The target is 8-oxo-dGTP diphosphatase from Betaproteobacteria.

Target sequence: MTDKKVDVAVGILIKPNGDVLLGQRPAGKPYDGYWEFPGGKVDPGETVLEALKREFVEELGLTVNSAQEWCGVEYVYPHAHVRLHFYISRDWHGEPQSLEGQAFAWQGTVGLEPLLPATIPLLEWLDQIRHDPTALP

Starting minibinder: MSRLSSKKYREKMIKAMMRRLGMYRFGSGEPPTDEQLRKAAEFIEENREVLERLYEKLMKNGYFLSLEDMRELIRYARRLLEILRKVRREEQ

The two are predicted to dock like this:
């Protein structure tokens, strides 16, 4: 339904050197081929953090040990009203694997195009603070 | 409304916005200094109309902003962060 809100868990993984992980949206979805922070829809009965951890295991084979809520963005697609819950993590185990066929890339200075519109302003802010050990969790 | 009430409202607004942008610790994991708090309050007062509008939208919308409002908030956050970093440099 056009007025149904969909909660999406979004994970921003930050390496000690400040690199962040981006993933490419799969074919057949809105904005296919666009780069974004990885994540997925929150299932009924899950918390956002539980959904975040589940999605990272399923899509990347990564176990997120901890993450902190950062910010929320609402975005209206023609077919969905989404609520993006951004979390930051510096504490995970494993290396990204393309378990569902998505491309993934670590980025220091982000050169990937095209970027999902909701990603752009958050990434611009991250560029200001992700190398500052005192600005983020 | 008294000046004290307005000051407390602005401090609450600053804290709420800083939590959403991950600026809890002013870059050191320590509480902000008195000078940093004073400069933040000055910044908020100088930009009150915009920041109150954004704060009210944030509170009414379950801590979510539209993409355009988030972009605007980030522009102000950059300005404040620069001010706070300058205070730290001058205290060293």
């Amino acid at each position: 339904m056009t007025d149904k809100k969909v909660d999406v868990a979004v994970g921003i993984l930050i390496k000690p050197n400040g690199d962040v992980l981006l993933g490419q949206r799969p074919a057949g979805k809105p904005y296919d081929g666009y780069w974004e922070f990885p994540g997925g829809k929150v299932d009924p009965g899950e918390t956002v953090l539980e959904a975040l951890k589940r999605e990272f295991v399923e899509e990347l084979g990564l176990t997120v040990n901890s993450a902190q809520e950062w910010c929320g963005v609402e975005y209206v697609y023609p077919h969905a009203h989404v609520r993006l819950h951004f979390y930051i993590s510096r504490d995970w185990h494993g290396e990204p694997q393309s378990l569902e066929g998505q491309a993934f890339a670590w980025q220091g200075t982000v050169g990937l195009e095209p970027l999902l519109p909701a990603t752009i302003p958050l990434l611009e802010w991250l560029d200001q603070i992700r190398h500052d050990p005192t600005a983020l969790p | 409304m008294s000046r004290l009430s307005s000051k407390k409202y602005r401090e609450k607004m600053i804290k709420a916005m800083m939590r959403r942008l991950g600026m809890y610790r002013f870059g050191s994991g320590e509480p902000p200094t008195d000078e940093q708090l004073r400069k933040a309050a000055e910044f908020i007062e100088e930009n009150r109309e915009v920041l109150e509008r954004l704060y009210e939208k944030l509170m009414k919308n379950g801590y979510f902003l539209s993409l355009e409002d988030m972009r605007e908030l980030i522009r102000y956050a950059r300005r404040l962060l620069e001010i706070l970093r300058k205070v730290r440099r001058e205290e060293q």

All structures and binding effects described here are computed, not measured.

The first trial gives the binder tryptophan in place of Gly22 and tyrosine in place of both Asn61 and Phe64. The result is a large predicted loss against the parent, meaning the best design so far. In the parent, strand residue Phe64 rests against target Gly72, Val73, Glu74, Arg83 and His85, while Asn61 hydrogen-bonds to target Glu74. The variant cannot be placed reliably. Crowding is plausible, since all three residues grow.

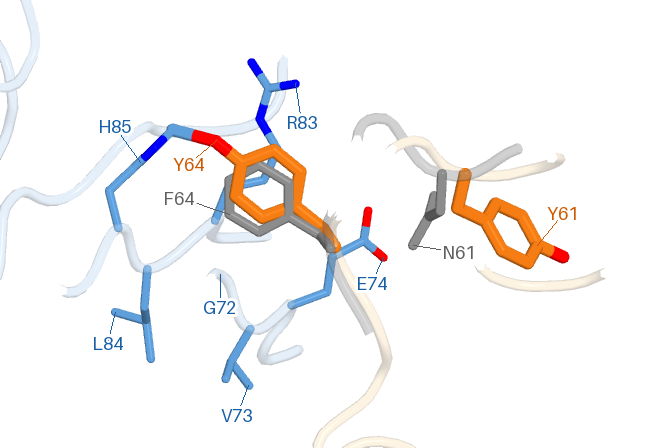
Tyrosines in place of Phe64 and Asn61 near target Glu74, Arg83 and His85, with old side chains gray, new ones orange and target residues blue. Throughout, dashed lines are the polar contacts of just the one model drawn; the discussion ignores those that don't recur across predictions.

Glutamate in place of Phe64 is predicted to diminish binding. It forms a salt bridge with target Arg83, but gives up most of the ring's packing and sits near the negative charge of target Glu74. The new ion pair apparently cannot cover those costs.

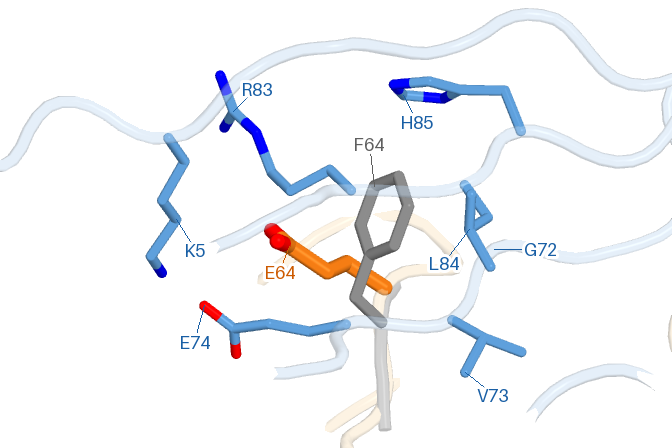
Glutamate in place of Phe64, beside target Glu74 and Arg83.

Asparagine in place of Ser28 leaves predicted binding about the same. Binder loop positions 27 and 28 both lose backbone hydrogen bonds to target Thr134, suggesting that those bonds contribute little. The parent keeps its serine.

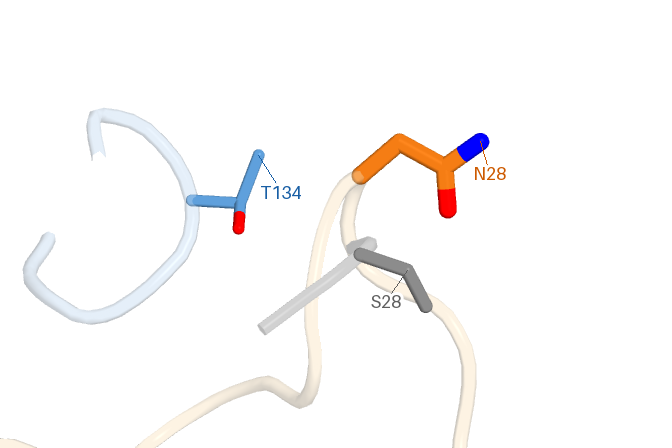
Asparagine in place of Ser28, with target Thr134.

Next come aspartate in place of Phe64, lysine in place of Ile74 and glutamate in place of Arg85. The predicted loss is large, with no dependable binding arrangement. In the parent, Ile74 lies against target Pro121 and Trp125, and Arg85 hydrogen-bonds to the backbone of target Gln128. Putting charges at two hydrophobic contacts is a likely problem.

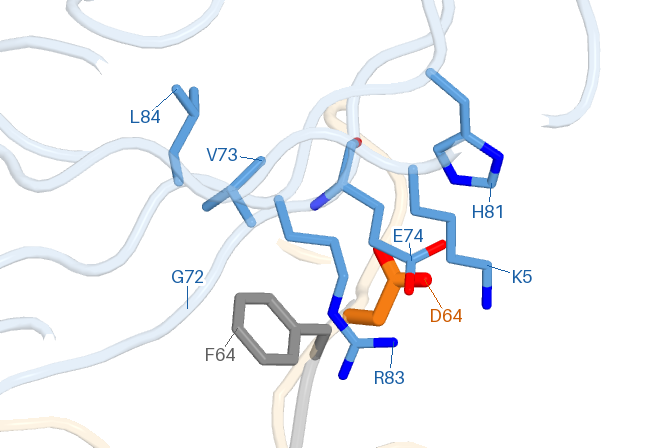
Aspartate in place of Phe64, overlaid on the parent's pose near target Glu74 and Arg83.

With threonine in place of Met23, the prediction hardly moves. The binder loop trades methionine's contact with target Trp125 for a backbone hydrogen bond to target Ala135. This looks like an even exchange, and it is not kept.

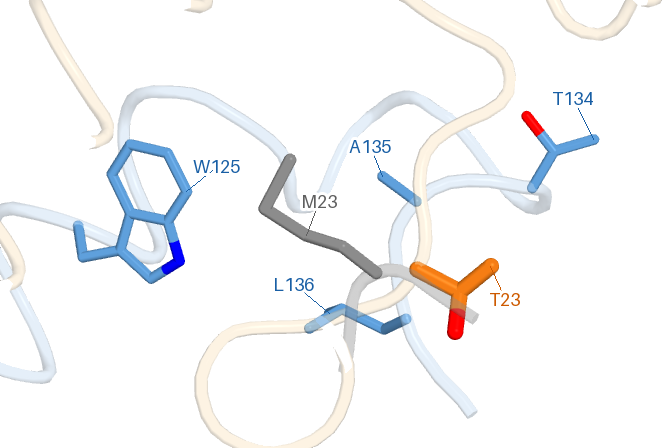
Threonine in place of Met23, with target Trp125 and Ala135.

Combining valine in place of Arg71, lysine in place of Ile74 and arginine in place of Ala77 is predicted to diminish binding sharply. No convincing complex emerges. The parent's Arg71 only grazes target Pro121, but its Ile74 and Ala77 both meet target Trp125. Long, charged side chains probably fit poorly against that part of the ring.

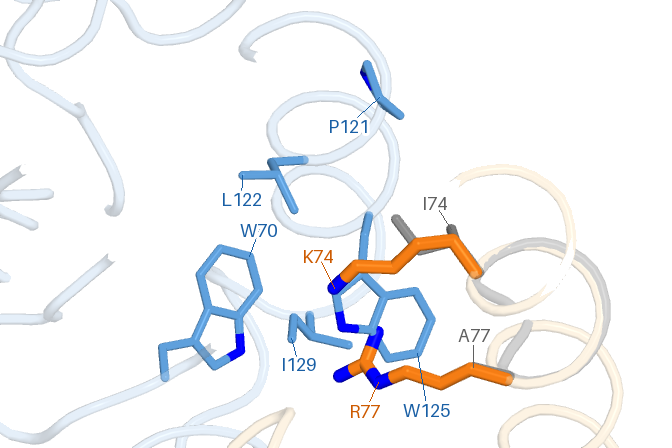
Lysine in place of Ile74 and arginine in place of Ala77, overlaid on the parent's pose near target Pro121 and Trp125.

The seventh trial puts isoleucine in place of Arg20 and phenylalanine in place of both Tyr63 and Leu65. Predicted binding is essentially unchanged, so the parent stays. Binder Phe65 keeps the backbone pairing with target Gly72 and Glu74 and adds contact with target Cys71. Binder Phe63 bonds to the backbone of target Gly72, and binder Ile20 reaches target Trp70 and Trp125. Lost contacts from binder Leu21 and Met23 to target Trp125 may offset these additions.

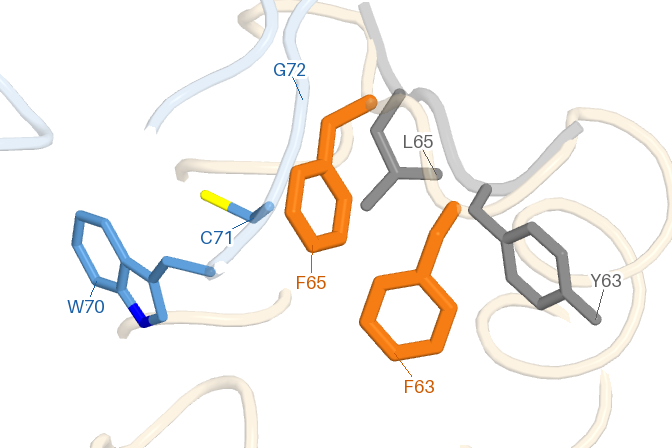
Phenylalanines in place of Leu65 and Tyr63, beside target Trp70, Cys71 and Gly72.

Lysine in place of Arg71 makes no appreciable predicted difference and is not retained. It preserves the positive charge and sits more snugly against target Pro121, while binder Gly27 loses its bond to target Thr134.

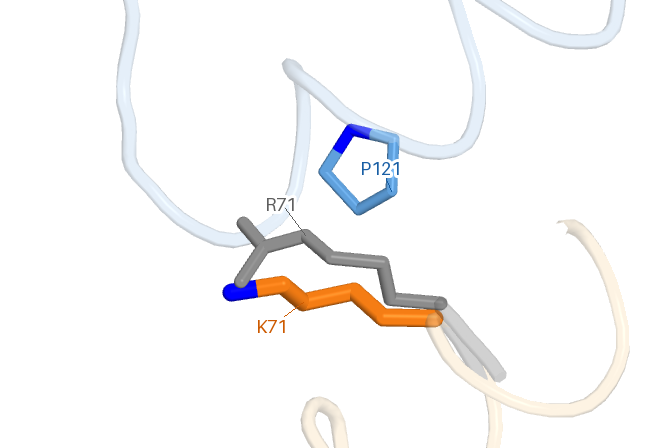
Lysine in place of Arg71, with target Pro121.

Methionine in place of both Arg20 and Phe26, with valine in place of Tyr63, gives a predicted loss. All three original residues only brush the target. Binder Met20 and Val63 gain backbone bonds to target Trp70 and Gly72, respectively, while binder Leu21 and Met23 lose contacts with target Trp125. The seventh trial makes a similar trade without penalty, so the contacts do not explain this result well.

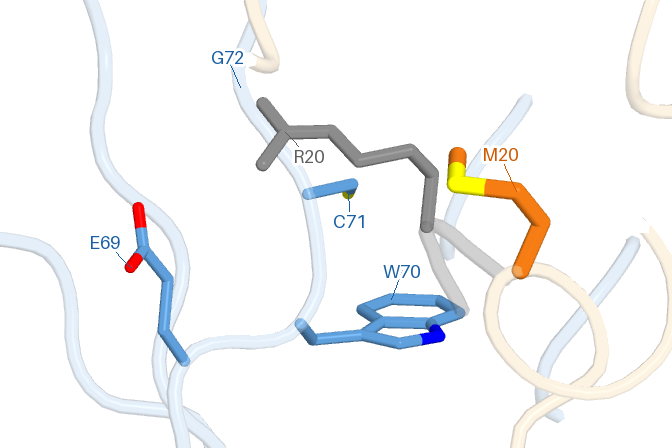
Methionine in place of Arg20, near target Trp70 and Cys71.

The tenth trial uses leucine in place of Met23, asparagine in place of Phe64 and aspartate in place of Arg78. A large predicted loss follows, and the binder has no trustworthy placement. The parent's Met23 and Arg78 both touch target Trp125, so this set may disturb that patch as well as removing the Phe64 ring.

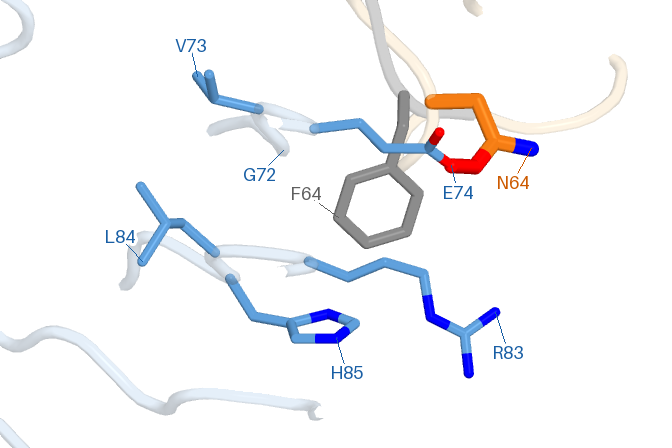
Asparagine in place of Phe64, with target Val73, Arg83 and His85.

Phenylalanine in place of Met70 is predicted to boost binding. This helix position still contacts target Val73 and Leu122 and now reaches target Cys71, suggesting that a broad, rigid ring fills the hydrophobic space better. Binder Gly22 and Phe26 also gain backbone bonds to target Trp70 and Thr134, although binder Leu65 loses one to target Gly72. This variant becomes the parent.

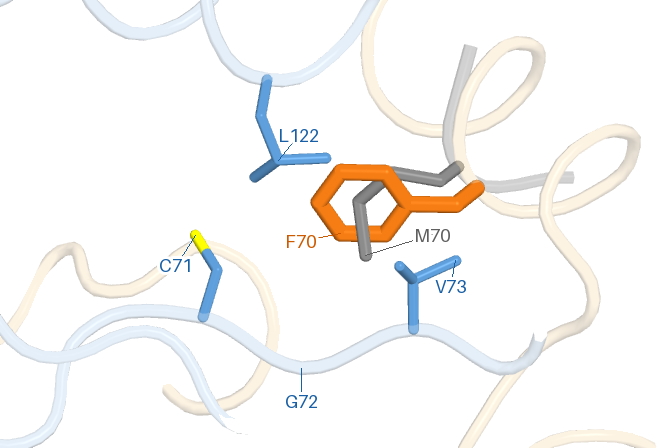
Phenylalanine in place of Met70, among target Cys71, Val73 and Leu122.

Glutamate in place of Arg25 produces a large predicted loss. This loop residue leaves target Thr134 for target Ile88 and Arg90, and binder Arg20 and Gly22 lose contacts with target Gly72 and Trp70. The cost may come from that rearrangement more than from the charge itself.

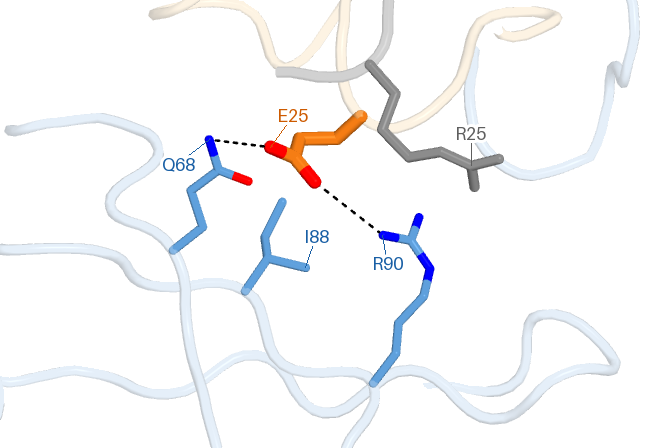
Glutamate in place of Arg25 near target Ile88 and Arg90, with the parent overlaid on the new pose.

Together, leucine in place of Gly27, asparagine in place of Ser66 and aspartate in place of Arg85 are predicted to diminish binding greatly. These positions make only glancing contacts in the parent, so their direct interactions explain little. The effect may be indirect: binder Arg20 loses a salt bridge to target Glu69, and binder Gly22 loses its bond to target Trp70.

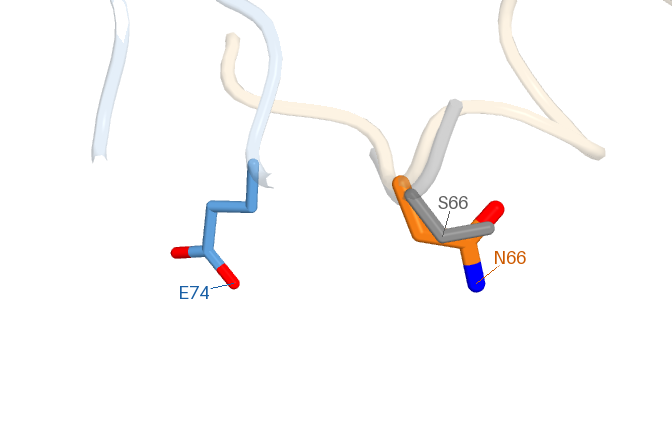
Asparagine in place of Ser66, beside target Glu74.

The fourteenth trial combines tyrosine in place of Arg20, glutamate in place of Arg25 and lysine in place of Arg78. It yields a predicted gain, and all three carry forward. Binder Tyr20 trades the salt bridge for hydrogen bonds with target Trp70 and Gly72, while still touching target Cys71. Binder Lys78 contacts target Trp125 as well as Gln128, and the binder loop picks up target Leu136 and Asp132. Binder Glu25, costly alone, now has no lasting contact, so its effect appears to depend on the accompanying substitutions.

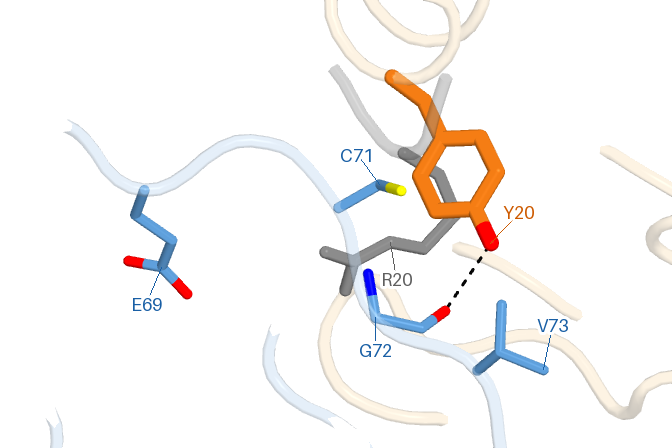
Tyrosine in place of Arg20, with target Glu69, Cys71 and Gly72.

Tyrosine in place of both Asn61 and Lys78, plus aspartate in place of Phe64, brings a large predicted loss. There is no reliable complex to inspect. Aspartate would remove the ring and put negative charge near target Glu74, though losing the binder's Asn61 hydrogen bond or Lys78 packing could also matter.

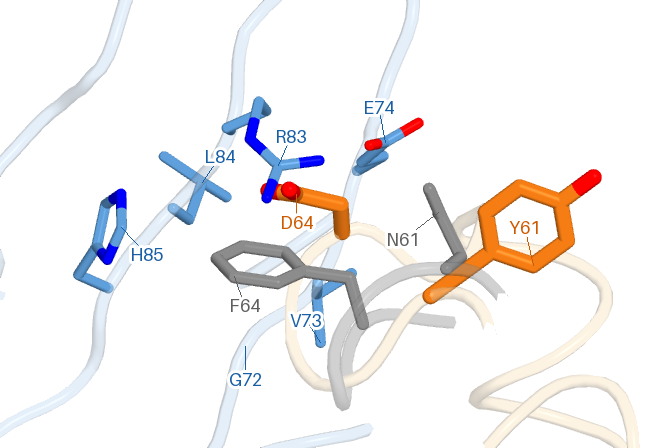
Aspartate in place of Phe64 and tyrosine in place of Asn61, overlaid on the parent's pose near target Glu74 and Arg83.

With tyrosine in place of Gly29, threonine in place of Phe64 and tryptophan in place of Ile74, the predicted loss is again large. Of the residues that Phe64 covers, the smaller threonine reaches only target Gly72. Binder Trp74 meets target Glu124 and Trp125, but the binder loop loses contacts with target Thr134, Leu136 and Pro137. Both the strand and loop changes probably contribute.

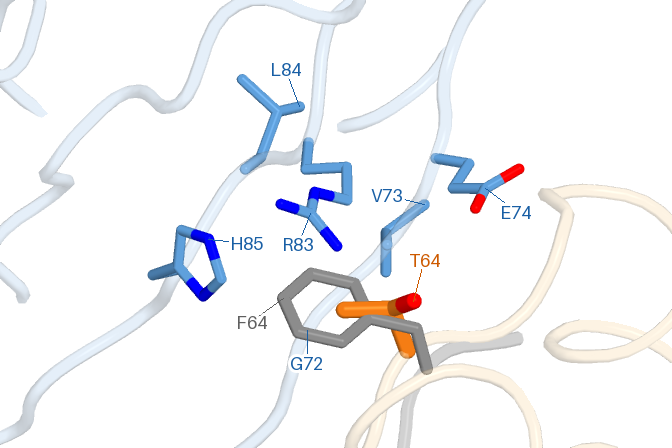
Threonine in place of Phe64, with target Gly72, Arg83 and His85.

Tyrosine in place of Gly22, phenylalanine in place of Tyr24 and arginine in place of Phe70 are predicted to diminish binding severely. The binder shifts, its positions 22 and 24 leave target Leu136, and its Tyr20 loses its hydrogen bonds. Binder Arg70 bonds to the backbone of target Gly72, but carries a charge toward hydrophobic target Val73 and Leu122, which is probably unfavorable.

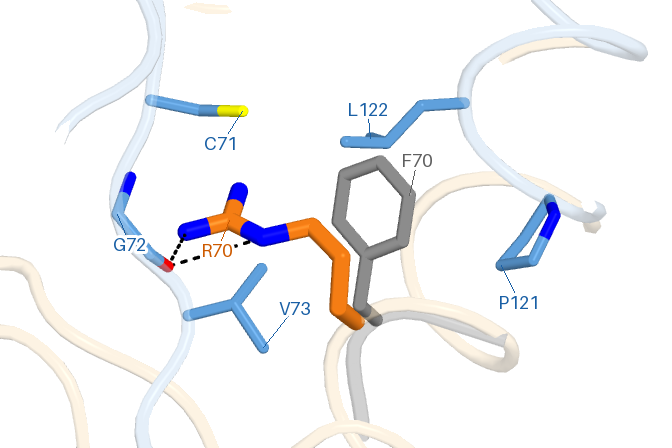
Arginine in place of Phe70, near target Gly72, Val73 and Leu122.

Valine in place of Lys39, arginine in place of Lys60 and glycine in place of Tyr63 give a predicted gain and are kept. Binder helix positions 39 and 60 make no persistent target contact before or after, and loop position 63 still only skims target Gly72. Binder Ile74 gains contact with target Pro121, while binder Phe64 loses target Leu84. These small differences do not clearly explain the gain.

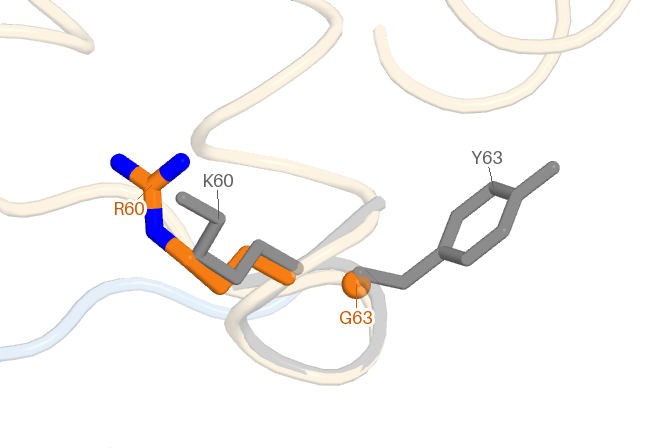
Glycine in place of Tyr63 and arginine in place of Lys60, with no target residue near enough to show.

That variant is the best overall, with a large predicted gain over the start. It carries Tyr20, Glu25, Val39, Arg60, Gly63, Phe70 and Lys78.

Final sequence: MSRLSSKKYREKMIKAMMRYLGMYEFGSGEPPTDEQLRVAAEFIEENREVLERLYEKLMRNGGFLSLEDFRELIRYAKRLLEILRKVRREEQ

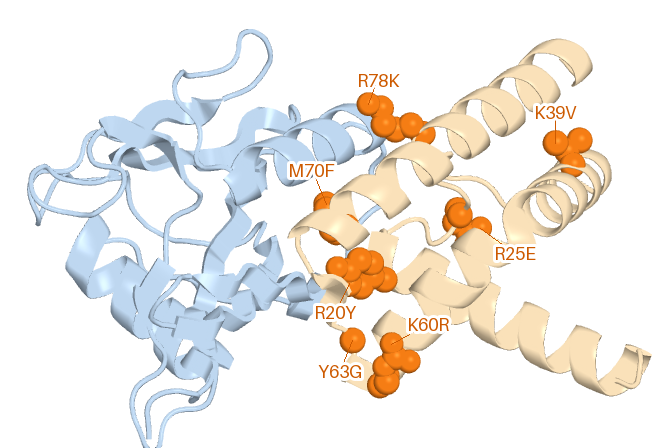
The final complex, with the target pale blue, the binder pale orange and side chains that differ from the start as orange spheres.

For this target, the predictions favor a binder strand that pairs its backbone with target Gly72 and Glu74 through position 65, where leucine or phenylalanine appears acceptable. Around it they favor hydrophobic side chains: Phe64 against target Val73, Arg83 and His85, Leu67 against target Tyr75 and Pro117, and Phe70 against target Val73 and Leu122. Single substitutions support phenylalanine at both 64 and 70.

They also favor surrounding target Trp125 with nonpolar binder residues Leu21, Met23, Ile74, Ala77 and Leu81, with Lys78 alongside. Binder Tyr20, bonding to target Trp70 and Gly72, and a loop holding Gly22 and Tyr24 against target Leu136 extend the interface, though the evidence there comes from combined substitutions. The changes to avoid, on these predictions, are small polar or acidic residues at binder position 64 and, less certainly, charges at 70, 74 or 77 and bulky rings at 22.